User: The target is a DUF4123 domain-containing protein from Vibrionaceae, possibly just one domain of it: MGVSLESFFQNSGNRYWIVADPVRVPEIKSFLYQHEPKADVITLLSDPAFEHLKEVSPIASPLEATLELKTRLMNDEVFSSSCIFLKADTQVENDQLIEHLRALLTVTVEEYLTYFRYYSSSFWRMHASDINERDLNCILGPFSSIAWFTSESSCLSVIHPKHVDIENLKKATSPIRLHSAVFKELV

The starting design is a 64-residue minibinder: MSEQMKKIADEFQEVFKNSKDLEEIEKEIEKLAEKYPDDEAFRLVLQIFRQYKYAVFEFLFKKR

Backbone model:
């Protein structure tokens, strides 16, 4: 079921994040710094092994969700299809959020370490309904919801899985393991 | 894993740096695959390369 941009970005004790693909939108970093007062662009491929790939790395940034951002999202399919959005409770530390976003890039599926493009709206459009509740909780980690643009471009699809066992999520600082059948296609 | 992954990523970087086009890159990567049979770190680095095949080459090549 679709949700409007205005409804998703309501200020009600939440902080908002974007995770985006700068390969698809080369100007994303400059755009965020120009139009988003909270912008603080973070490179997600931070492992020294990937130092030479930093320029193509997915990026994350806090958002205020200004009119300029919302207008760009509504009018530019390449831009809107190249990112996903996340909510977090204001009590959650930024370092914890960033650590999770980085860990999520390399997950374990059937004992194989696997690159997960969770920042691709195409992935969510195709597969979101096939992901079990436990995997959704693992993917969200310290975040409370994730959203992406639908094929009909004006609406967001949003997942709000309930965080039933926060103590286990905090213990899961280890590599993230995913079990839903849809992830076997990534291996 | 991080140390093995860095070694392999460095070898990929050398392939990109020394190759003139994508066809040559693919041939050199096939040679690297023979060096690292069933290597999980190699498979992960290759997955990343395949996700950004053209753009990775363009960024690395144009940065020379």
């Amino acid at each position: 079921m679709g949700v409007s941009l205005e409804s998703f970005f309501q200020n009600s004790g939440n902080r908002y994040w974007i995770v985006a693909d700068p390969v698809r939108v080369p100007e994303i970093k400059s755009f965020l710094y120009q139009h988003e007062p909270k912008a603080d662009v973070i490179t997600l491929l931070s492992d020294p092994a990937f130092e030479h790939l930093k320029e193509v790395s997915p990026i994350a940034s806090p958002l205020e969700a200004t009119l300029e951002l919302k207008t760009r999202l509504m009018n530019d399919e390449v831009f809107s299809s190249s990112c996903i959005f996340l909510k977090a409770d204001t009590q959650v530390e930024n370092d914890q959020l960033i650590e999770h976003l980085r860990a999520l890039l390399t997950v374990t599926v059937e004992e194989y370490l696997t690159y997960f493009r969770y920042y691709s709206s195409s992935f969510w459009r195709m597969h979101a309904s096939d992901i079990n509740e436990r995997d959704l909780n693992c993917i969200l980690g310290p975040f409370s919801s994730i959203a992406w643009f639908t094929s009909e471009s004006s609406c967001l699809s949003v997942i709000h899985p309930k965080h039933v066992d926060i103590e286990n999520l905090k213990k899961a600082t280890s590599p993230i393991r995913l079990h839903s059948a849809v992830f076997k296609e990534l291996v | 894993m991080s140390e093995q992954m860095k070694k392999i990523a460095d070898e990929f970087q050398e392939v990109f740096k020394n190759s003139k086009d994508l066809e040559e890159i693919e041939k050199e990567i096939e040679k690297l695959a023979e060096k690292y049979p069933d290597d999980e770190a190699f498979r992960l680095v290759l997955q990343i390369f395949r996700q950004y095949k053209y753009a990775v080459f363009e960024f690395l090549f144009k940065k020379r």

How does it sit on the target?

Model: It has no reliably predicted position there. All structures and outcomes here are computed, not measured. Each mutant is compared with the reference, the best design so far, which at first is the starting design.

User: Can the binder mutant K63→R out-bind the reference?

Model: No, it is predicted to tie. The end of helix 3 keeps its positive charge, and neither version finds a definite place on the target. K63 stays.

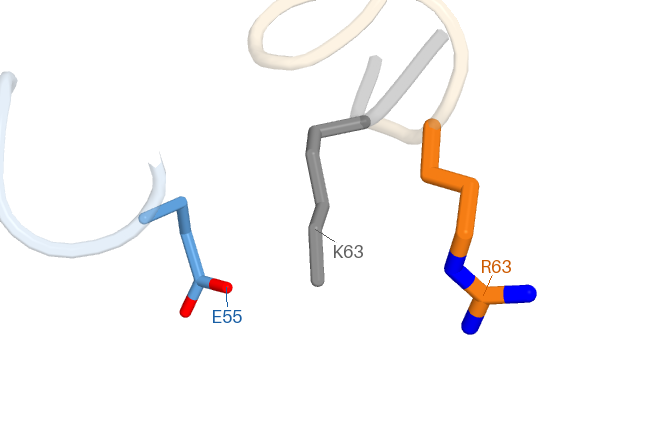
K63→R near target E55, with the old side chain gray, the new one orange and target residues blue. Only one of the repeated predictions is pictured each time, with dashes for its possible hydrogen bonds; the text follows the consensus of the predictions, so the two can differ.

User: Up, down or flat: binding after D10→Y?

Model: Flat, in the prediction. An aromatic ring replaces an acid on helix 1, but the placement remains uncertain, with no contacts to interpret. D10 stays.

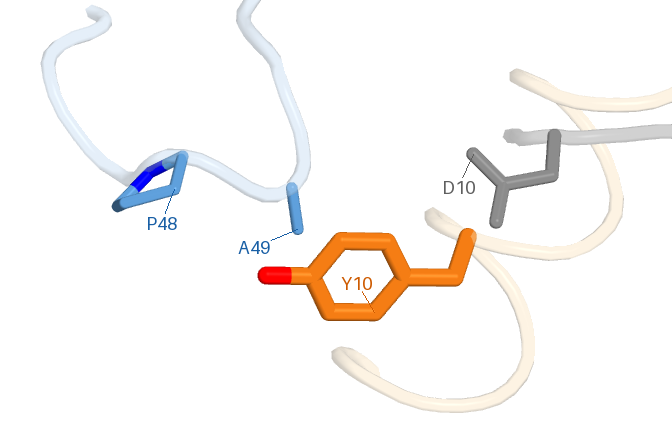
D10→Y with target P48 and A49.

User: Where does F59→Y stand relative to the reference?

Model: Level with it in predicted binding. Adding a hydroxyl to this helix 3 ring leaves the binder just as unsettled, so it is not kept.

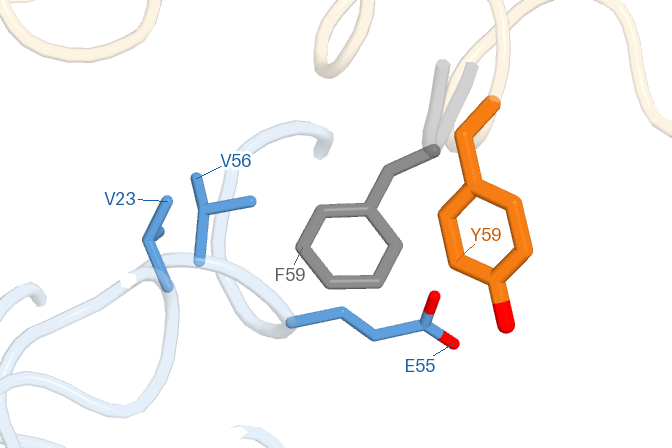
F59→Y with target V23, E55 and V56.

User: Y52→F: good idea or bad idea for binding?

Model: Good idea; predicted affinity rises. The previously unplaced binder now docks, with F52 on helix 3 nestled against target L45, V56 and Y115. That largely hydrophobic patch probably prefers a ring without a polar tip. This becomes the reference.

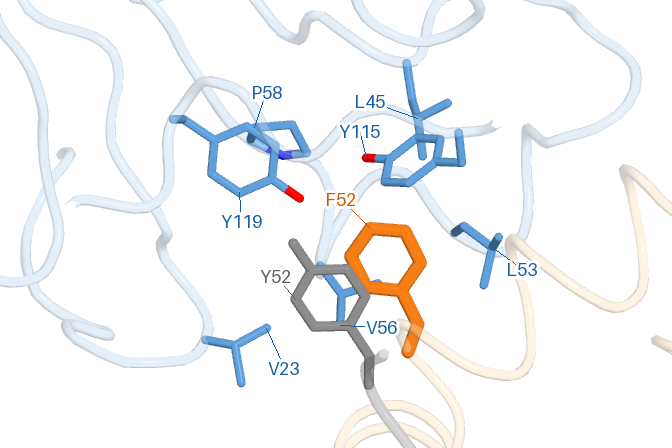
Y52→F among target L45, L53, V56 and Y115.

User: Does Q13→Y bind less well than the reference?

Model: No, it is predicted to bind better. Both side chains reach from helix 1 to target H52, but tyrosine may offer the histidine a broader, more rigid surface. Binder K6 also gains a salt bridge to target E51, though binder D10 comes close to that same negative charge. Y13 carries forward.

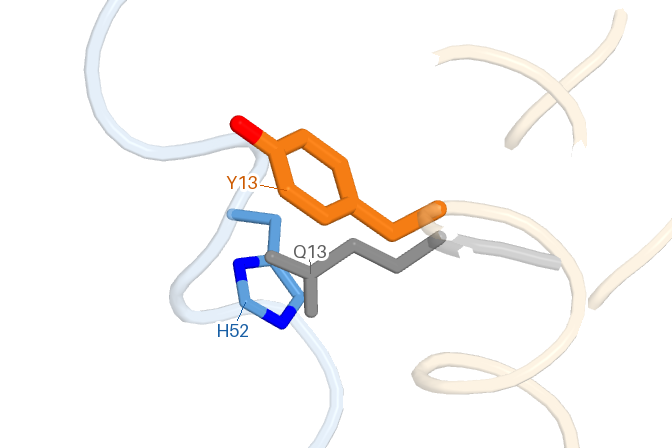
Q13→Y beside target H52.

User: Can A9→S/Q47→N/F59→L out-bind the reference?

Model: Yes, the prediction says it can. On helix 1, S9 keeps alanine's contact with target F50 and adds a hydrogen bond to the backbone of target A49. On helix 3, N47 gives up glutamine's contact with target T114, retains the hydrogen bond to the target's Y115 backbone and adds one to its L186 backbone. L59 rests against target E55, as phenylalanine does.

Elsewhere, binder K63 forms a salt bridge with target E55, and binder L44 leaves target T106. The new hydrogen bonds plausibly help, but no single mutation can take the credit. All three are kept.

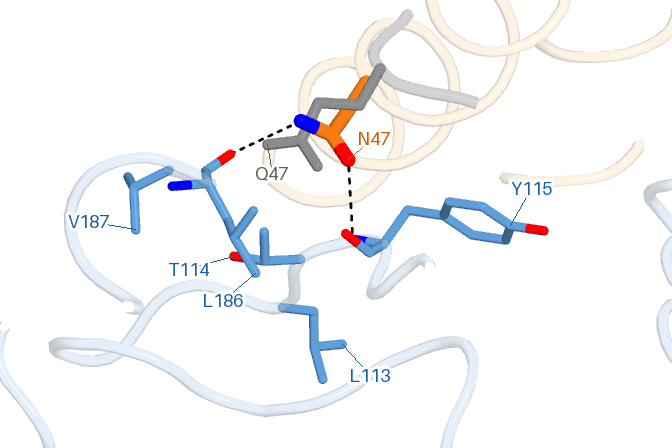
Q47→N with target T114, Y115 and L186.

User: Up, down or flat after F52→Y?

Model: Predicted binding goes down. Tyrosine keeps the ring's contacts with target L45, L53, V56 and Y115, and even hydrogen-bonds to target Y115 and Y119. Binder L44 regains target T106, while binder S9 loses target F50. The new bonds may not repay the cost of stripping water from the hydroxyl and fitting it in, which agrees with the earlier swap here. F52 stays.

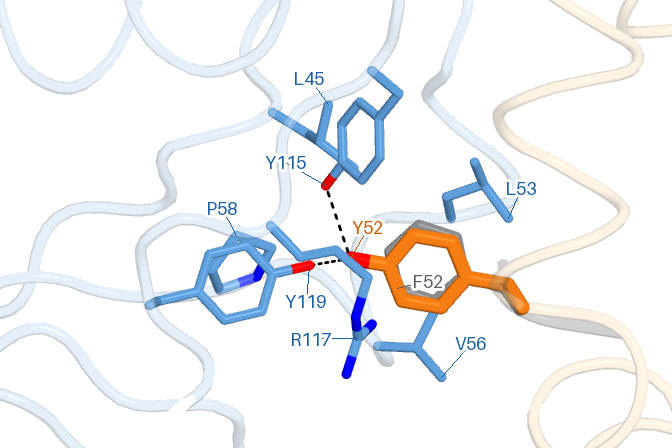
F52→Y among target L45, L53, V56, Y115 and Y119.

User: Where does F49→Y stand?

Model: Level with the reference, as computed. Either ring on helix 3 lies against target L53, and the hydroxyl finds no partner on the target. F49 stays.

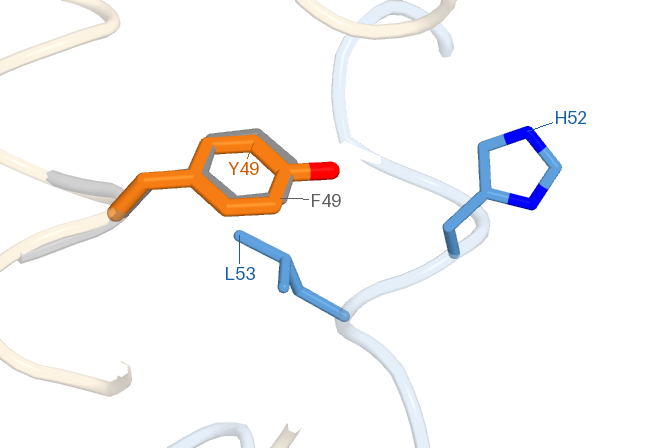
F49→Y beside target H52 and L53.

User: Y13→R/L44→Q/F59's replacement L59→W: good idea or bad?

Model: Bad idea; predicted binding drops sharply, and the binder loses its defined placement. In the reference, Y13 meets target H52, L44 on helix 3 meets target L113 and T114, and L59 meets target E55. Trading a ring for a charge, making the leucine at 44 polar or adding bulk at 59 could each contribute, but their effects can't be separated. None is kept.

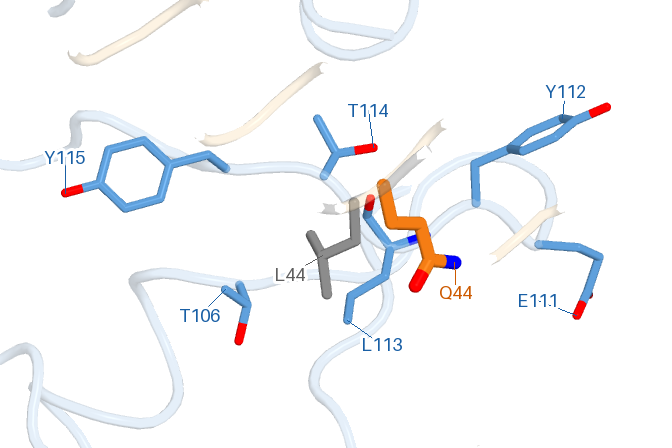
L44→Q near target T106, L113 and T114.

User: On the current reference, does K63→R bind less well?

Model: No, just as well, by prediction. Lysine and arginine both form a salt bridge with target E55, so either positive group seems to serve. K63 stays.

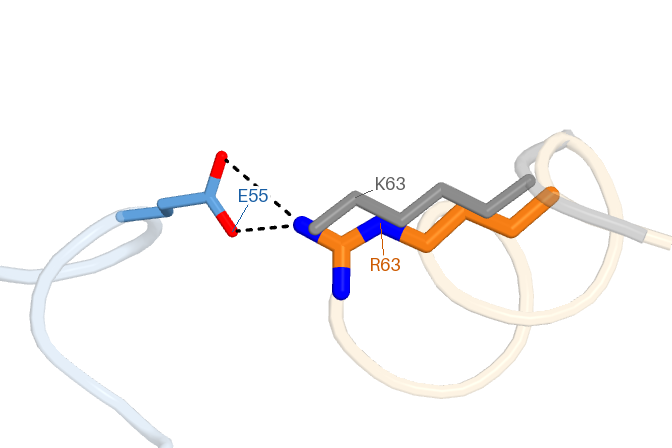
K63→R beside target E55.

User: Can K6→R out-bind the reference?

Model: No, it is expected to tie. Arginine keeps this helix 1 position against target A49 but loses lysine's salt bridge to target E51, which suggests that bridge contributes little. K6 stays.

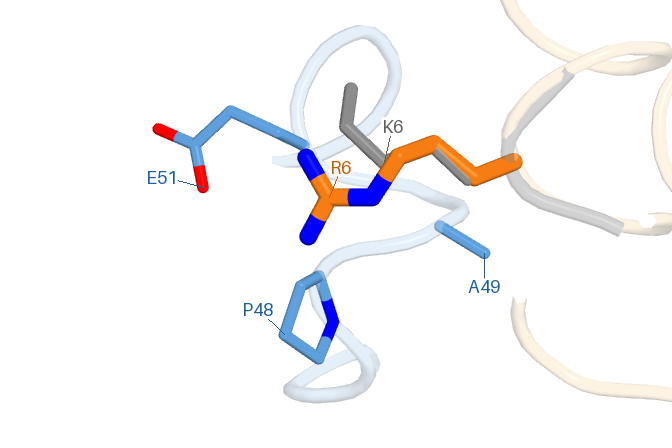
K6→R with target P48, A49 and E51.

User: Up, down or flat after N47→S/Q51→L/F52→L?

Model: Far down, in the prediction. All three lie on helix 3. S47 only grazes target Y115, losing asparagine's backbone hydrogen bonds. L51 keeps glutamine's contact with target Y115 and adds target R117. L52 holds on to target V56 but loses the ring's contacts with target L45, L53 and Y115.

Binder E40 gains a hydrogen bond to the target's L113 backbone, binder L44 reaches target T106 and Y115, and binder K6 and D10 move away from target E51. Shortening the side chains at 47 and 52 probably weakens the anchoring, though this mutant isolates neither. The reference stands.

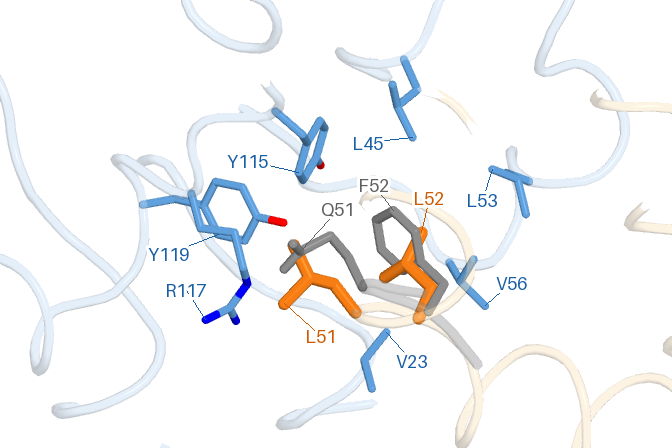
F52→L and Q51→L with target L45, L53, V56, Y115 and R117.

User: Where does V56→L in the binder stand?

Model: Ahead of the reference in predicted binding. The binder's valine on helix 3 only brushes target L53 and V56, whereas the longer leucine sits firmly against L53. Binder F52 also gains target P58. The extra reach likely fills out the hydrophobic interface. This is the new reference.

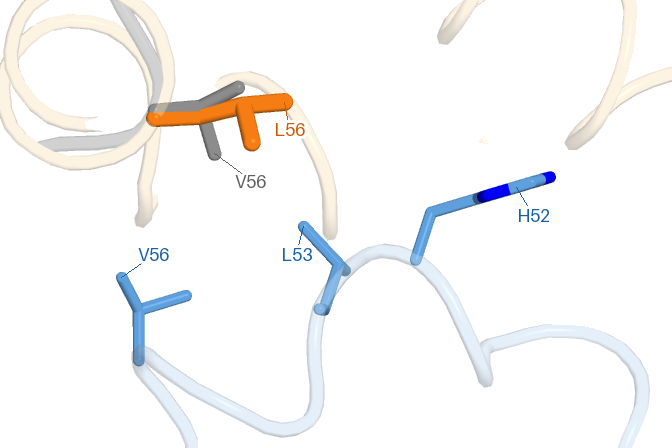
Binder V56→L with target H52, L53 and V56.

User: S9→I: good idea or bad?

Model: Bad idea; computed binding drops. Isoleucine touches target F50 but cannot make serine's hydrogen bond to the target's A49 backbone. Its bulk may also shift the helices: binder V45 and I48 lose target F50, and binder F52 loses target L53. New contacts from binder N47 to target T114, and from binder Q51 to the target's Y115 backbone, apparently don't compensate. S9 stays.

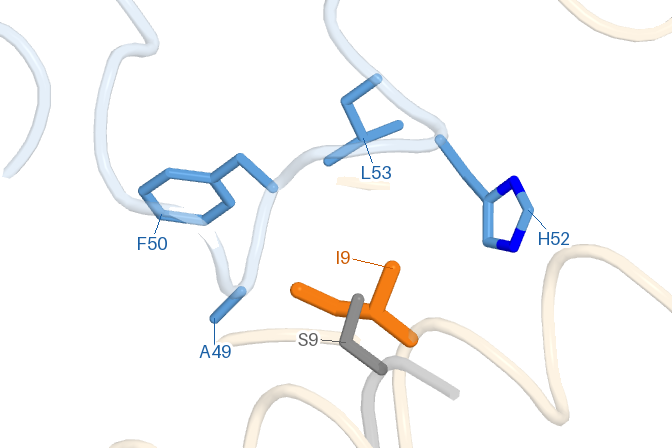
S9→I beside target A49 and F50.

User: Does Y13→H/E40→I/F49→E bind less well than the reference?

Model: Yes, it is predicted to bind far less well. H13 still meets target H52. On helix 3, E40 only skims target E111, and I40 makes no lasting contact. E49 keeps phenylalanine's contact with target L53 and also touches and hydrogen-bonds to target H52, while binder D10 loses its own bond to that histidine. Binder M5 gains target A49, and binder N47 gains target T114.

The contacts alone don't explain so large a fall. A charge against hydrophobic L53 may be costly, as may the smaller ring at 13, but neither is isolated. None is kept.

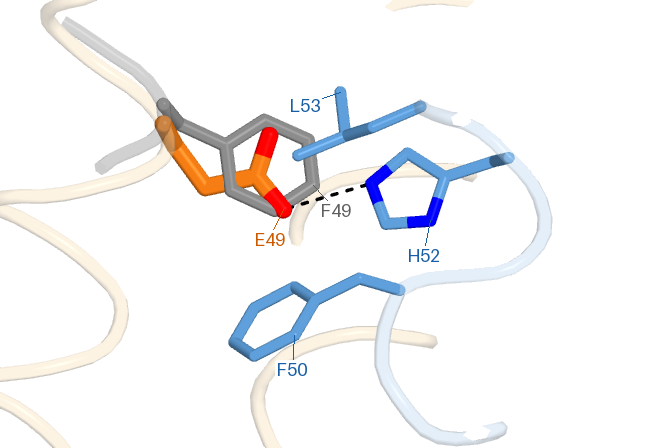
F49→E with target F50, H52 and L53.

User: Can L46→N out-bind the reference?

Model: No, the prediction is a tie. Neither side chain at this helix 3 position makes sustained contact with the target, which probably explains the tolerance. L46 stays.

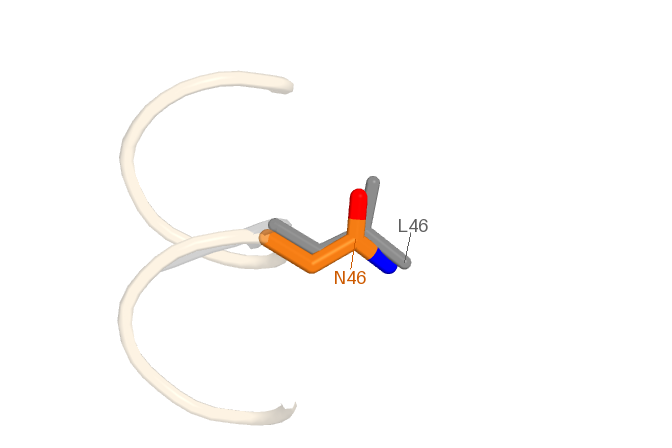
L46→N, with no target residue close enough to draw.

User: Which design is best overall?

Model: The one carrying A9→S/Q13→Y/Q47→N/Y52→F/V56→L/F59→L, with a confidently modelled interface and far better predicted binding than the start: MSEQMKKISDEFYEVFKNSKDLEEIEKEIEKLAEKYPDDEAFRLVLNIFRQFKYALFELLFKKR

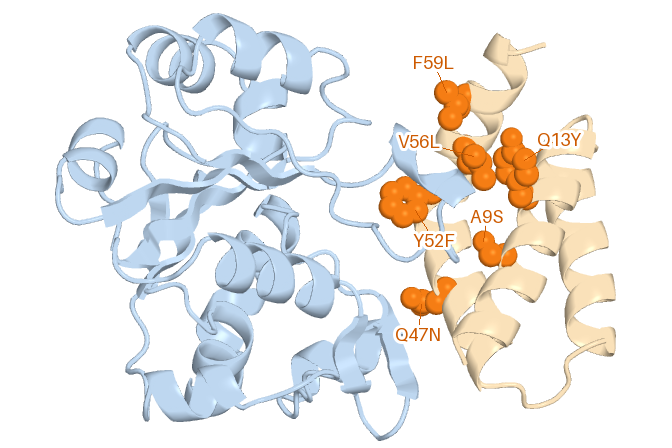
The final complex, with the target pale blue, the binder pale orange and side chains that differ from the start as orange spheres.

User: What does this target want from a binder?

Model: The predictions favor a hydrophobic face on helix 3, centered on phenylalanine at 52 against target L45, L53, V56, P58 and Y115. Beside it, leucine at 56 and an aromatic ring at 49 cover target L53. Binder L44, V45, I48 and A55 extend that face, though none is tested alone.

Around this core, they favor polar side chains that reach the target's backbone: a small serine at 9 for A49 and, on evidence from combined mutations only, asparagine at 47 for Y115 and L186. Tyrosine at 13 suits target H52, which binder D10 also hydrogen-bonds. Lysine or arginine at 63 pairs with target E55, and positions 6 and 46 tolerate the swaps tried.

They disfavor a hydroxyl on the ring at 52, despite its extra hydrogen bonds, and a bulky hydrophobic residue at 9. Less certainly, since these come in combinations, they argue against shortening 47 or 52, replacing the tyrosine at 13, and putting polar or charged side chains at 44 or 49.